Designing a nanobody against a RelE/ParE family toxin

The target is a type II toxin-antitoxin system RelE/ParE family toxin from a Deltaproteobacteria bacterium.

Target sequence: MKITLTEAFQRDAKTLAAPEQAALLEVLLKIPASLKDLHRHQGLGLRKIHASGVFEARVGLGLRIVFGYRENEIFLHRVGTHEDVRRYLKSL

Starting nanobody, numbered sequentially rather than by an antibody scheme: QVQLQESGGGLVQPGGSLRLSCAASGFTSNLQIMRWYRQAPGEEREFVAFIIILLGIANYADSVKGRFTISRDNGKNTLYLQMNSLKPEDTAVYFCVAAQPLQPESWGQGTQVTVSS

Backbone model:
């Protein structure tokens, strides 16, 4: 499964505090398995949030990650607060 | 399955430096996560540092921040840990660990670092 990212995601990830970056790492490792078996999304809060294949998941206590999934490929869009995610979704 | 081979451990005086190497092969994903852990006698394994090349992120335990540097050779799949200003408290077996999606973690055999006054 291939993972692609944007410059926006990279900047988001780099601005996170050290514990948040560690949480992001763990989530990135779990997402592919959770997408293959939707019964195994415990702790991630993985949700499809748009019919076109846009998903969100939890990162630590207060962050969300937004990504696309299609044709066995993951496209990392943003990571940030609940408000940051809401803002991103409105810009679509 | 990722294969890991560590080297570079040894005996060093306090204040000294060592560079650990971990040769890695067998990654099947572009999300390649590599870490160093250490374990002193009678203690649990302790996180030291991780690197995610895809994101340009390196991260360190507070106890080594500013003294240790994690890096990776882009062309050779070799992970490094540069350890400066070593202290007796850094004495431990150091483990290289590789992770990627849909696969269990791979652990090296460990390399001993001894900082002796």
């Amino acid at each position: 499964m291939k993972i692609t990212l944007t410059e926006a995601f990279q900047r988001d990830a780099k601005t996170l505090a050290a514990p948040e970056q560690a949480a992001l790492l763990e989530v990135l490792l779990k997402i592919p398995a959770s997408l293959k078996d939707l019964h195994r999304h415990q702790g991630l809060g993985l949700r499809k949030i748009h019919a076109s294949g846009v998903f969100e998941a939890r990162v630590g206590l207060g962050l969300r990650i937004v990504f696309g999934y299609r044709e066995n490929e993951i496209f990392l869009h943003r990571v940030g607060t609940h408000e940051d995610v809401r803002r991103y979704l409105k810009s679509l | 399955q990722v294969q890991l081979q560590e080297s570079g451990g040894g005996l060093v005086q306090p204040g000294g430096s060592l560079r650990l190497s971990c040769a890695a092969s067998g990654f099947t994903s572009n999300l390649q996560i590599m870490r160093w852990y250490r374990q002193a006698p009678g203690e649990e394994r302790e996180f030291v540092a991780f690197i995610i090349i895809l994101l340009g992120i390196a991260n360190y335990a507070d106890s080594v921040k500013g003294r240790f540097t994690i890096s990776r050779d882009n062309g050779k799949n070799t992970l490094y840990l540069q350890m400066n200003s070593l202290k007796p408290e850094d004495t431990a077996v150091y483990f290289c660990v590789a992770a990627q999606p849909l696969q269990p973690e791979s652990w090296g055999q460990g390399t001993q670092v001894t900082v002796s006054s």

All structures and outcomes here are computed, so each verdict comes from a prediction and not from an assay.

Round 1 tries A99Q in the binder's CDR3, and predicted binding stays about level. Ala99 rests against the target's Leu29, and glutamine keeps that contact, perhaps through the methylene groups below its amide. Elsewhere, binder Phe50 loses target Gln21 and binder Leu54 loses target Ile3. The starting design remains the incumbent, the best so far and the basis for the next round.

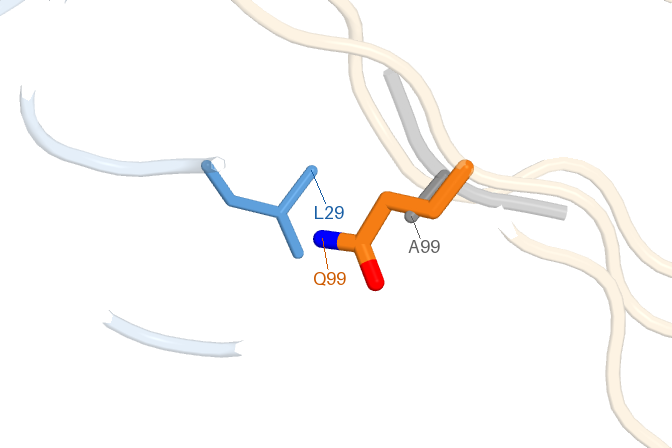
A99Q beside target Leu29, with the old side chain in gray, the new one in orange and the target's residue in blue. These views use one predicted model apiece and draw its polar contacts as dashes; the description keeps to bonds found in a majority of the models.

Round 2 tests N30V in CDR1, and the computed verdict is that it matters little. Asn30 hydrogen-bonds to the backbone of Ile3, in a target strand. Valine's side chain cannot make that bond and lies against Ile3 instead, so a nonpolar contact may be compensating for a polar one. The incumbent is unchanged.

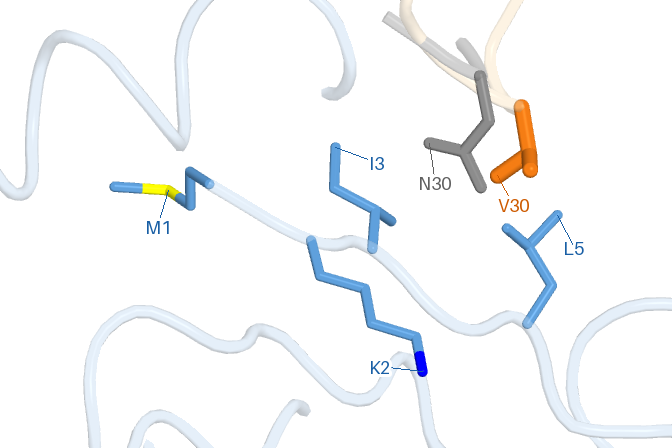
N30V with target Met1, Lys2, Ile3 and Leu5.

In round 3, introducing R35E is predicted to lower binding sharply. The binder's Arg35 forms a salt bridge with Glu26 on a target helix, whereas the variant cannot be placed on the target with confidence. The likely reason is that reversing the charge both removes an attraction and brings two carboxylates together. Arg35 stays.

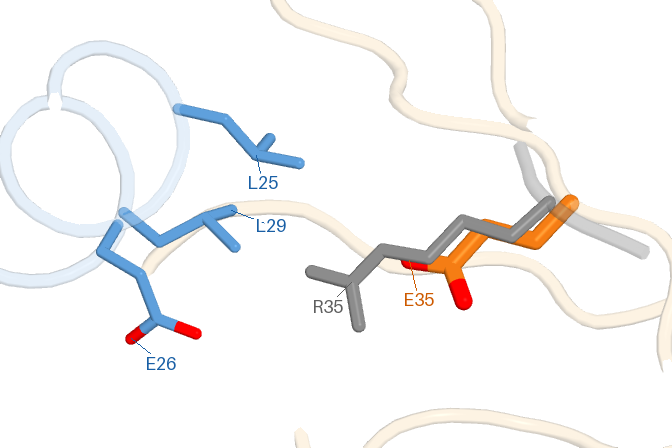
R35E with target Leu25, Glu26 and Leu29.

Round 4 combines N30D, Q32Y and I57L, and the result is a large predicted setback. In the incumbent, Asn30 bonds to the target backbone, Gln32 has no consistent partner, and Ile57 of CDR2 sits against target Ala13, Lys14 and Gln21. No reliable complex emerges for the variant. The new charge, the added ring or the shifted branch point could each be responsible, and the round cannot separate them. All three are dropped.

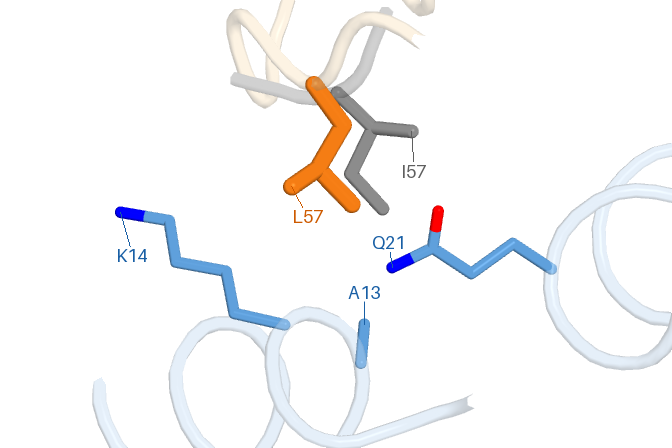
I57L with target Ala13, Lys14 and Gln21.

Round 5 makes N59D, which according to the prediction leaves the binder far worse at holding the target. Asn59 in CDR2 touches target Ala18 and hydrogen-bonds both to its backbone and to target Gln21. With aspartate, the binding geometry becomes uncertain. Aspartate is nearly the same shape as asparagine, but it is charged and has no side-chain hydrogen-bond donor, so chemistry is a likelier cause than size. The incumbent keeps Asn59.

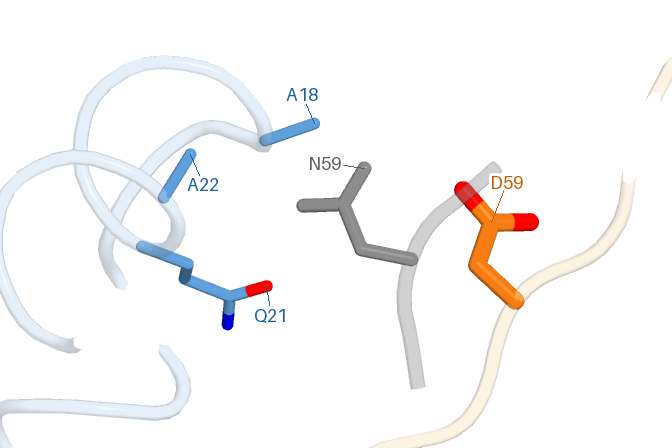
N59D with target Ala18, Gln21 and Ala22.

Round 6 brings L54E in CDR2, and modelled binding stays roughly where it was. Leu54 covers the target strand residues Ile3 and Leu5, while glutamate only grazes target Leu5 and Gln10. Binder Pro101 gains contact with target Ile3, and the hydrogen bonds to target Gln10 and Gln21 disappear. Tolerance of a charge suggests that position 54 lies at the rim, where a side chain can turn toward water. The substitution is not carried forward.

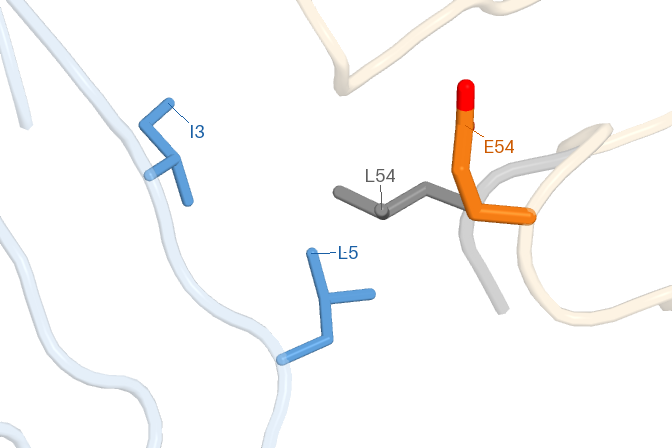
L54E with target Ile3 and Leu5.

Round 7 tests I33W in CDR1, and the computed verdict is strongly detrimental. Ile33 fits against the target's Leu25 and Leu29, a helical turn apart, and the tryptophan variant has no dependable placement. Both side chains are hydrophobic, so the indole ring is probably too bulky for the space. Ile33 is retained.

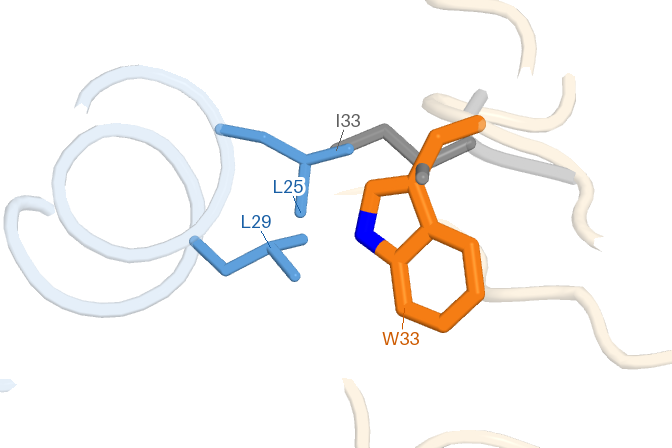
I33W laid onto the earlier design's pose, with target Leu25 and Leu29.

In round 8, introducing L31G is expected to lower binding greatly. The binder's Leu31 spans target Ile3 and Leu28, touching both a strand and a helix, and without it the prediction settles on no clear complex. Glycine removes that nonpolar surface and also makes the backbone more flexible, and either change could contribute. Leu31 stays.

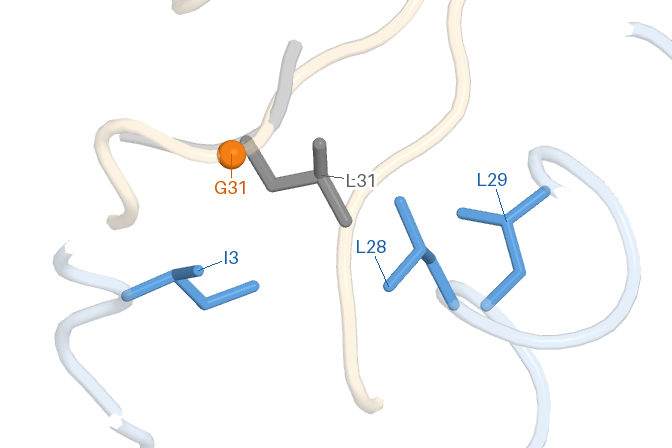
L31G with target Ile3, Leu28 and Leu29.

Round 9 joins A58T, A99K and P101A, which together amount to a major predicted setback. Beforehand, binder Ala58 just brushes target Gln21, while binder Ala99 and Pro101 meet target Leu29 and Pro32 respectively. The variant's contacts are too uncertain to read. A charge beside a leucine and the loss of a rigid proline are both plausible costs, but this round alone cannot apportion them. The incumbent stands.

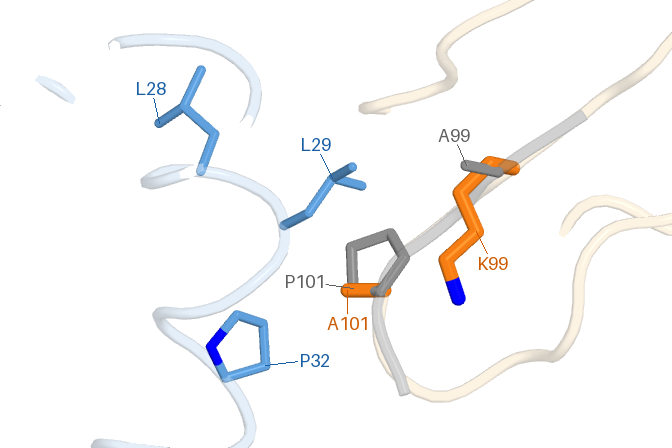
P101A and A99K with target Leu28, Leu29 and Pro32.

Round 10 applies L54P, L55F and L102D, and the prediction has the binder holding the target far less well. The incumbent's Leu54 and Leu55 together cover target Ile3, Leu5 and Phe9, with a backbone hydrogen bond from Leu55 to target Gln10. Its Leu102 lies on target Pro32, Ala33 and Lys36. The variant yields no trustworthy arrangement. Proline may distort CDR2, phenylalanine may crowd its neighbours, or aspartate may spoil a nonpolar contact. None is kept.

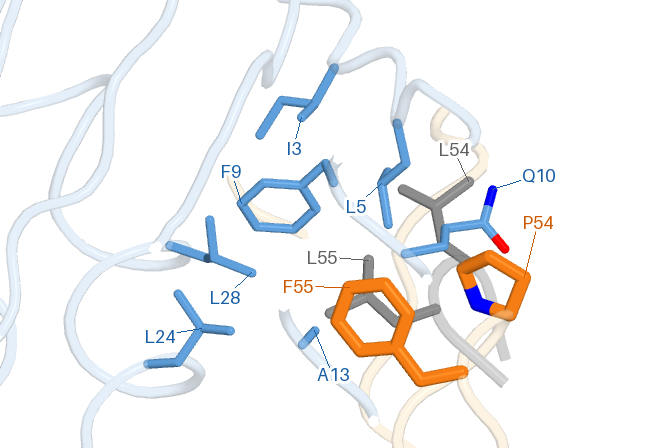
L55F and L54P with target residues including Ile3, Leu5, Phe9 and Gln10.

Round 11 tries P101A alone, and predicted binding goes down steeply. Alanine still touches target Pro32, as proline does, although binder Phe50 loses target Gln21 and binder Leu55 loses its bond to target Gln10. Those losses also occur with the neutral N30V, so the contacts do not explain the drop. Proline's ring may be holding CDR3 in a useful shape. This substitution could by itself account for round 9, and Pro101 stays.

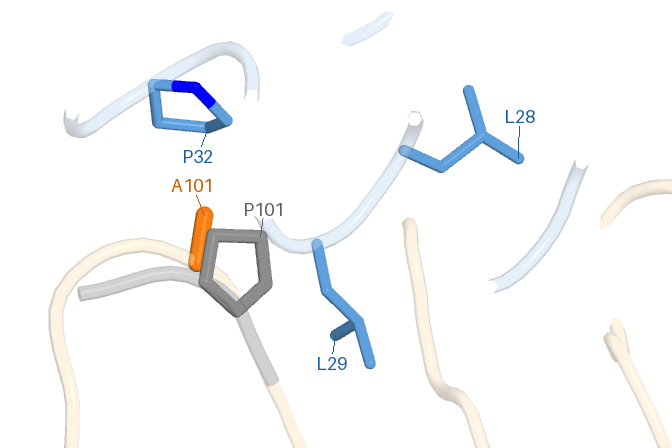
P101A with target Leu28, Leu29 and Pro32.

Round 12 tests F50W, L54I and A58T, and the computed verdict is beneficial. Binder Trp50 meets the same target residues as phenylalanine, namely Gln21, Ala22 and Leu25. Binder Ile54 keeps target Leu5 but not Ile3, and binder Thr58 makes no lasting contact. Nearby, binder Leu55 leaves target Phe9 and trades its hydrogen bond with target Gln10 for simple packing, while binder Asn59 loses its bond to target Ala18. The broader ring of tryptophan may cover the helical surface more fully, but no substitution is isolated, so the credit belongs to the set. This variant becomes the incumbent.

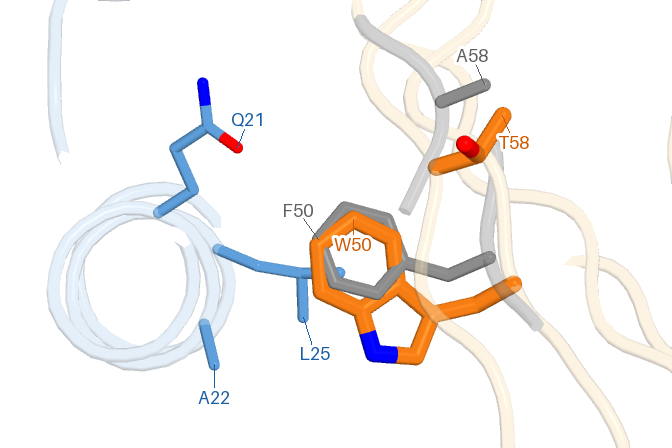
F50W and A58T with target Gln21, Ala22 and Leu25.

In round 13, introducing A99Q into the new incumbent is predicted to raise binding. Glutamine again takes alanine's place against target Leu29, and no other contact changes. The contacts thus leave open why a substitution that is neutral in round 1 helps here. Possibly the altered CDR2 seats the binder so that a longer side chain fits more closely. Gln99 is carried forward.

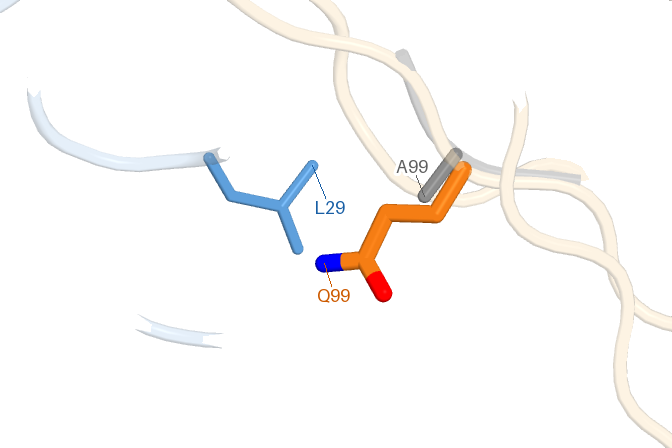
A99Q with target Leu29.

Round 14 returns to N30V, and the result is a predicted improvement. The hydrogen bond from Asn30 to the backbone of target Ile3 goes, and valine only skims target Ile3 and Leu5. Binder Pro101, however, now reaches target Ile3, so the benefit may come from a small resettling of the loops. As with A99Q, a substitution's effect depends on the sequence around it. Val30 joins the incumbent.

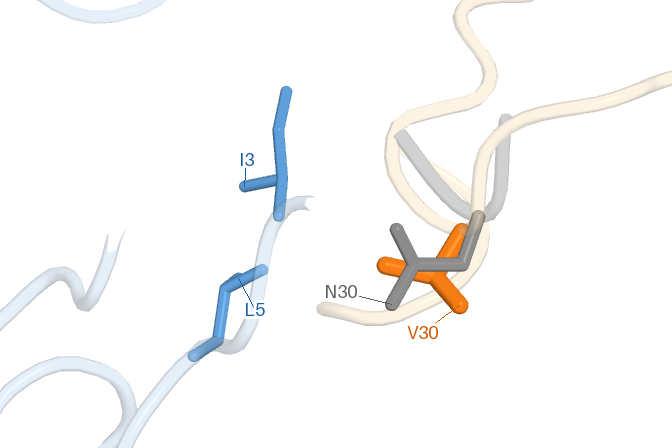
N30V with target Ile3 and Leu5.

Round 15 makes L55M, which according to the prediction leaves the binder about as good at holding the target as before. Leu55 touches target Leu5 and Gln10, and methionine adds target Phe9 and Ala13. Wider contact need not be more favorable, and here the cost of ordering a flexible side chain may cancel the gain. The incumbent keeps Leu55.

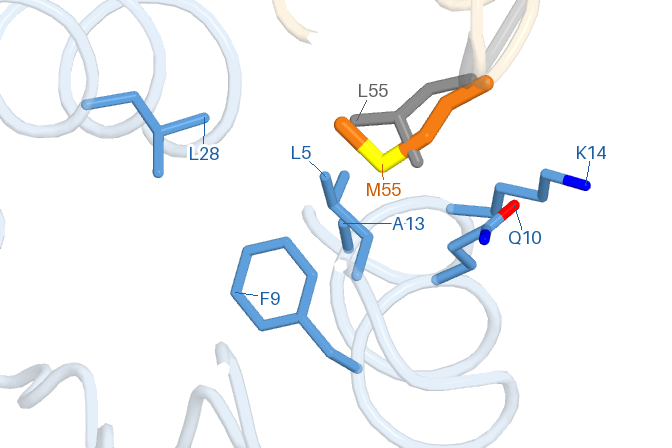
L55M with target residues including Leu5, Phe9, Gln10 and Ala13.

Round 16 combines L31S, I33S and R35Y, and modelled binding falls a long way. The incumbent's Leu31 and Ile33 cover target Ile3, Leu25, Leu28 and Leu29, and its Arg35 pairs with target Glu26. The variant finds no convincing position on the target. Small polar serines would leave that hydrophobic patch poorly covered, and tyrosine cannot replace the positive charge, though the share of each is unknown. All three are discarded.

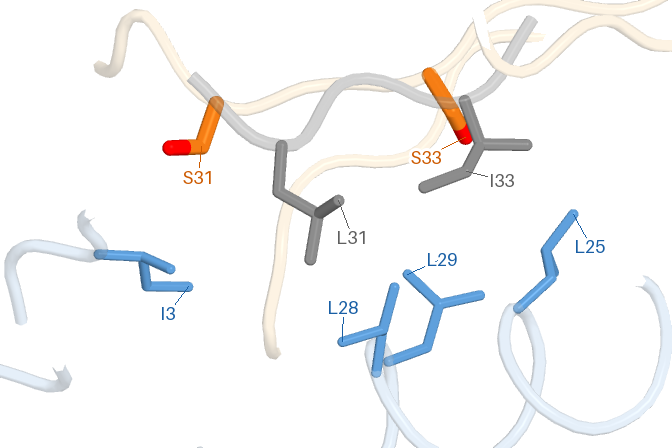
I33S and L31S laid onto the earlier design's pose, with target Ile3, Leu25, Leu28 and Leu29.

Round 17 tests L31A, R35V and P101S, and the computed verdict is severely detrimental. These replace the leucine on target Ile3 and Leu28, the arginine paired with target Glu26, and the proline that now lies against target Ile3, Leu29 and Pro32. How the variant would sit is unresolved. Each position has already proved sensitive on its own, although with different replacements, so any or all may contribute. The incumbent is unchanged.

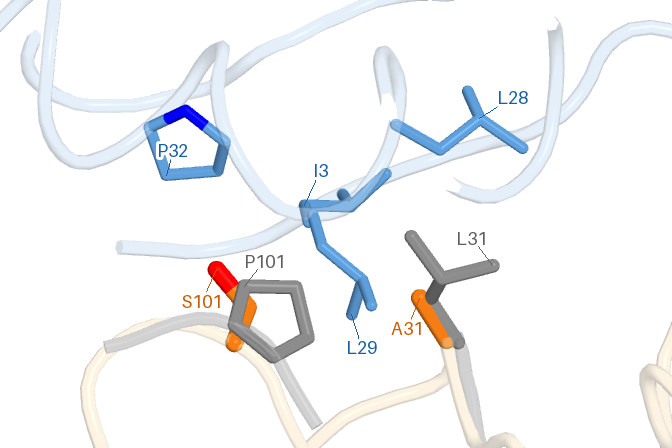
P101S and L31A laid onto the earlier design's pose, with target Ile3, Leu28, Leu29 and Pro32.

In round 18, introducing L31E is expected to lower binding drastically. Leucine's contact with target Ile3 and Leu28 gives way to a complex that cannot be modelled with confidence. A carboxylate there would probably have to shed water without gaining a polar partner. The same exchange is tolerated at binder position 54 in round 6, which suggests that position 31 is the more enclosed. Leu31 stays.

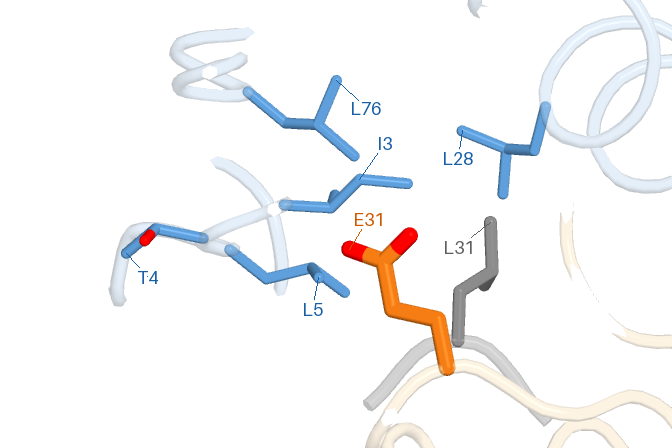
L31E laid onto the earlier design's pose, with target residues including Ile3, Leu5 and Leu28.

The best design overall is the incumbent from round 14. It carries N30V, F50W, L54I, A58T and A99Q, its interface is modelled with confidence, and it is predicted to bind far better than the start.

Final sequence: QVQLQESGGGLVQPGGSLRLSCAASGFTSVLQIMRWYRQAPGEEREFVAWIIIILGITNYADSVKGRFTISRDNGKNTLYLQMNSLKPEDTAVYFCVAQQPLQPESWGQGTQVTVSS

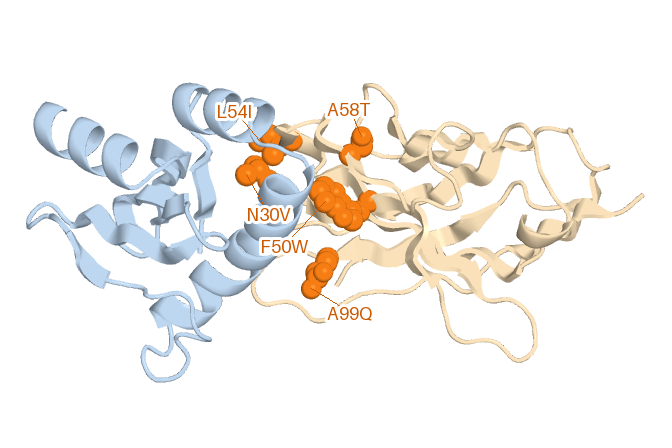
The whole final complex, with the target in pale blue, the binder in pale orange and the side chains that differ from the start as orange spheres.

The predictions favor a binder that covers the target's hydrophobic patch of Ile3, Leu5, Leu25, Leu28, Leu29 and Pro32 while satisfying the polar groups beside it. Single substitutions give the clearest support to five binder residues. Leu31 supplies a sizeable nonpolar side chain, Ile33 a compact aliphatic one, and Arg35 a positive charge for target Glu26. Asn59 offers a neutral amide near target Ala18 and Gln21, although its starting hydrogen bonds do not persist in the final model, and Pro101 probably shapes CDR3.

Around these, the favored binder has an aromatic ring at position 50 and aliphatic side chains at 52, 57 and 102, none of them tested alone. Val30 and Gln99 help in designs that already carry Trp50, Ile54 and Thr58, but are neutral in the starting one. There is more freedom at binder position 54, which tolerates glutamate, and at 55, which tolerates methionine. The predictions argue against glycine or a negative charge at 31, a bulky ring at 33, an acidic side chain at 35 or 59, and giving up the proline at 101.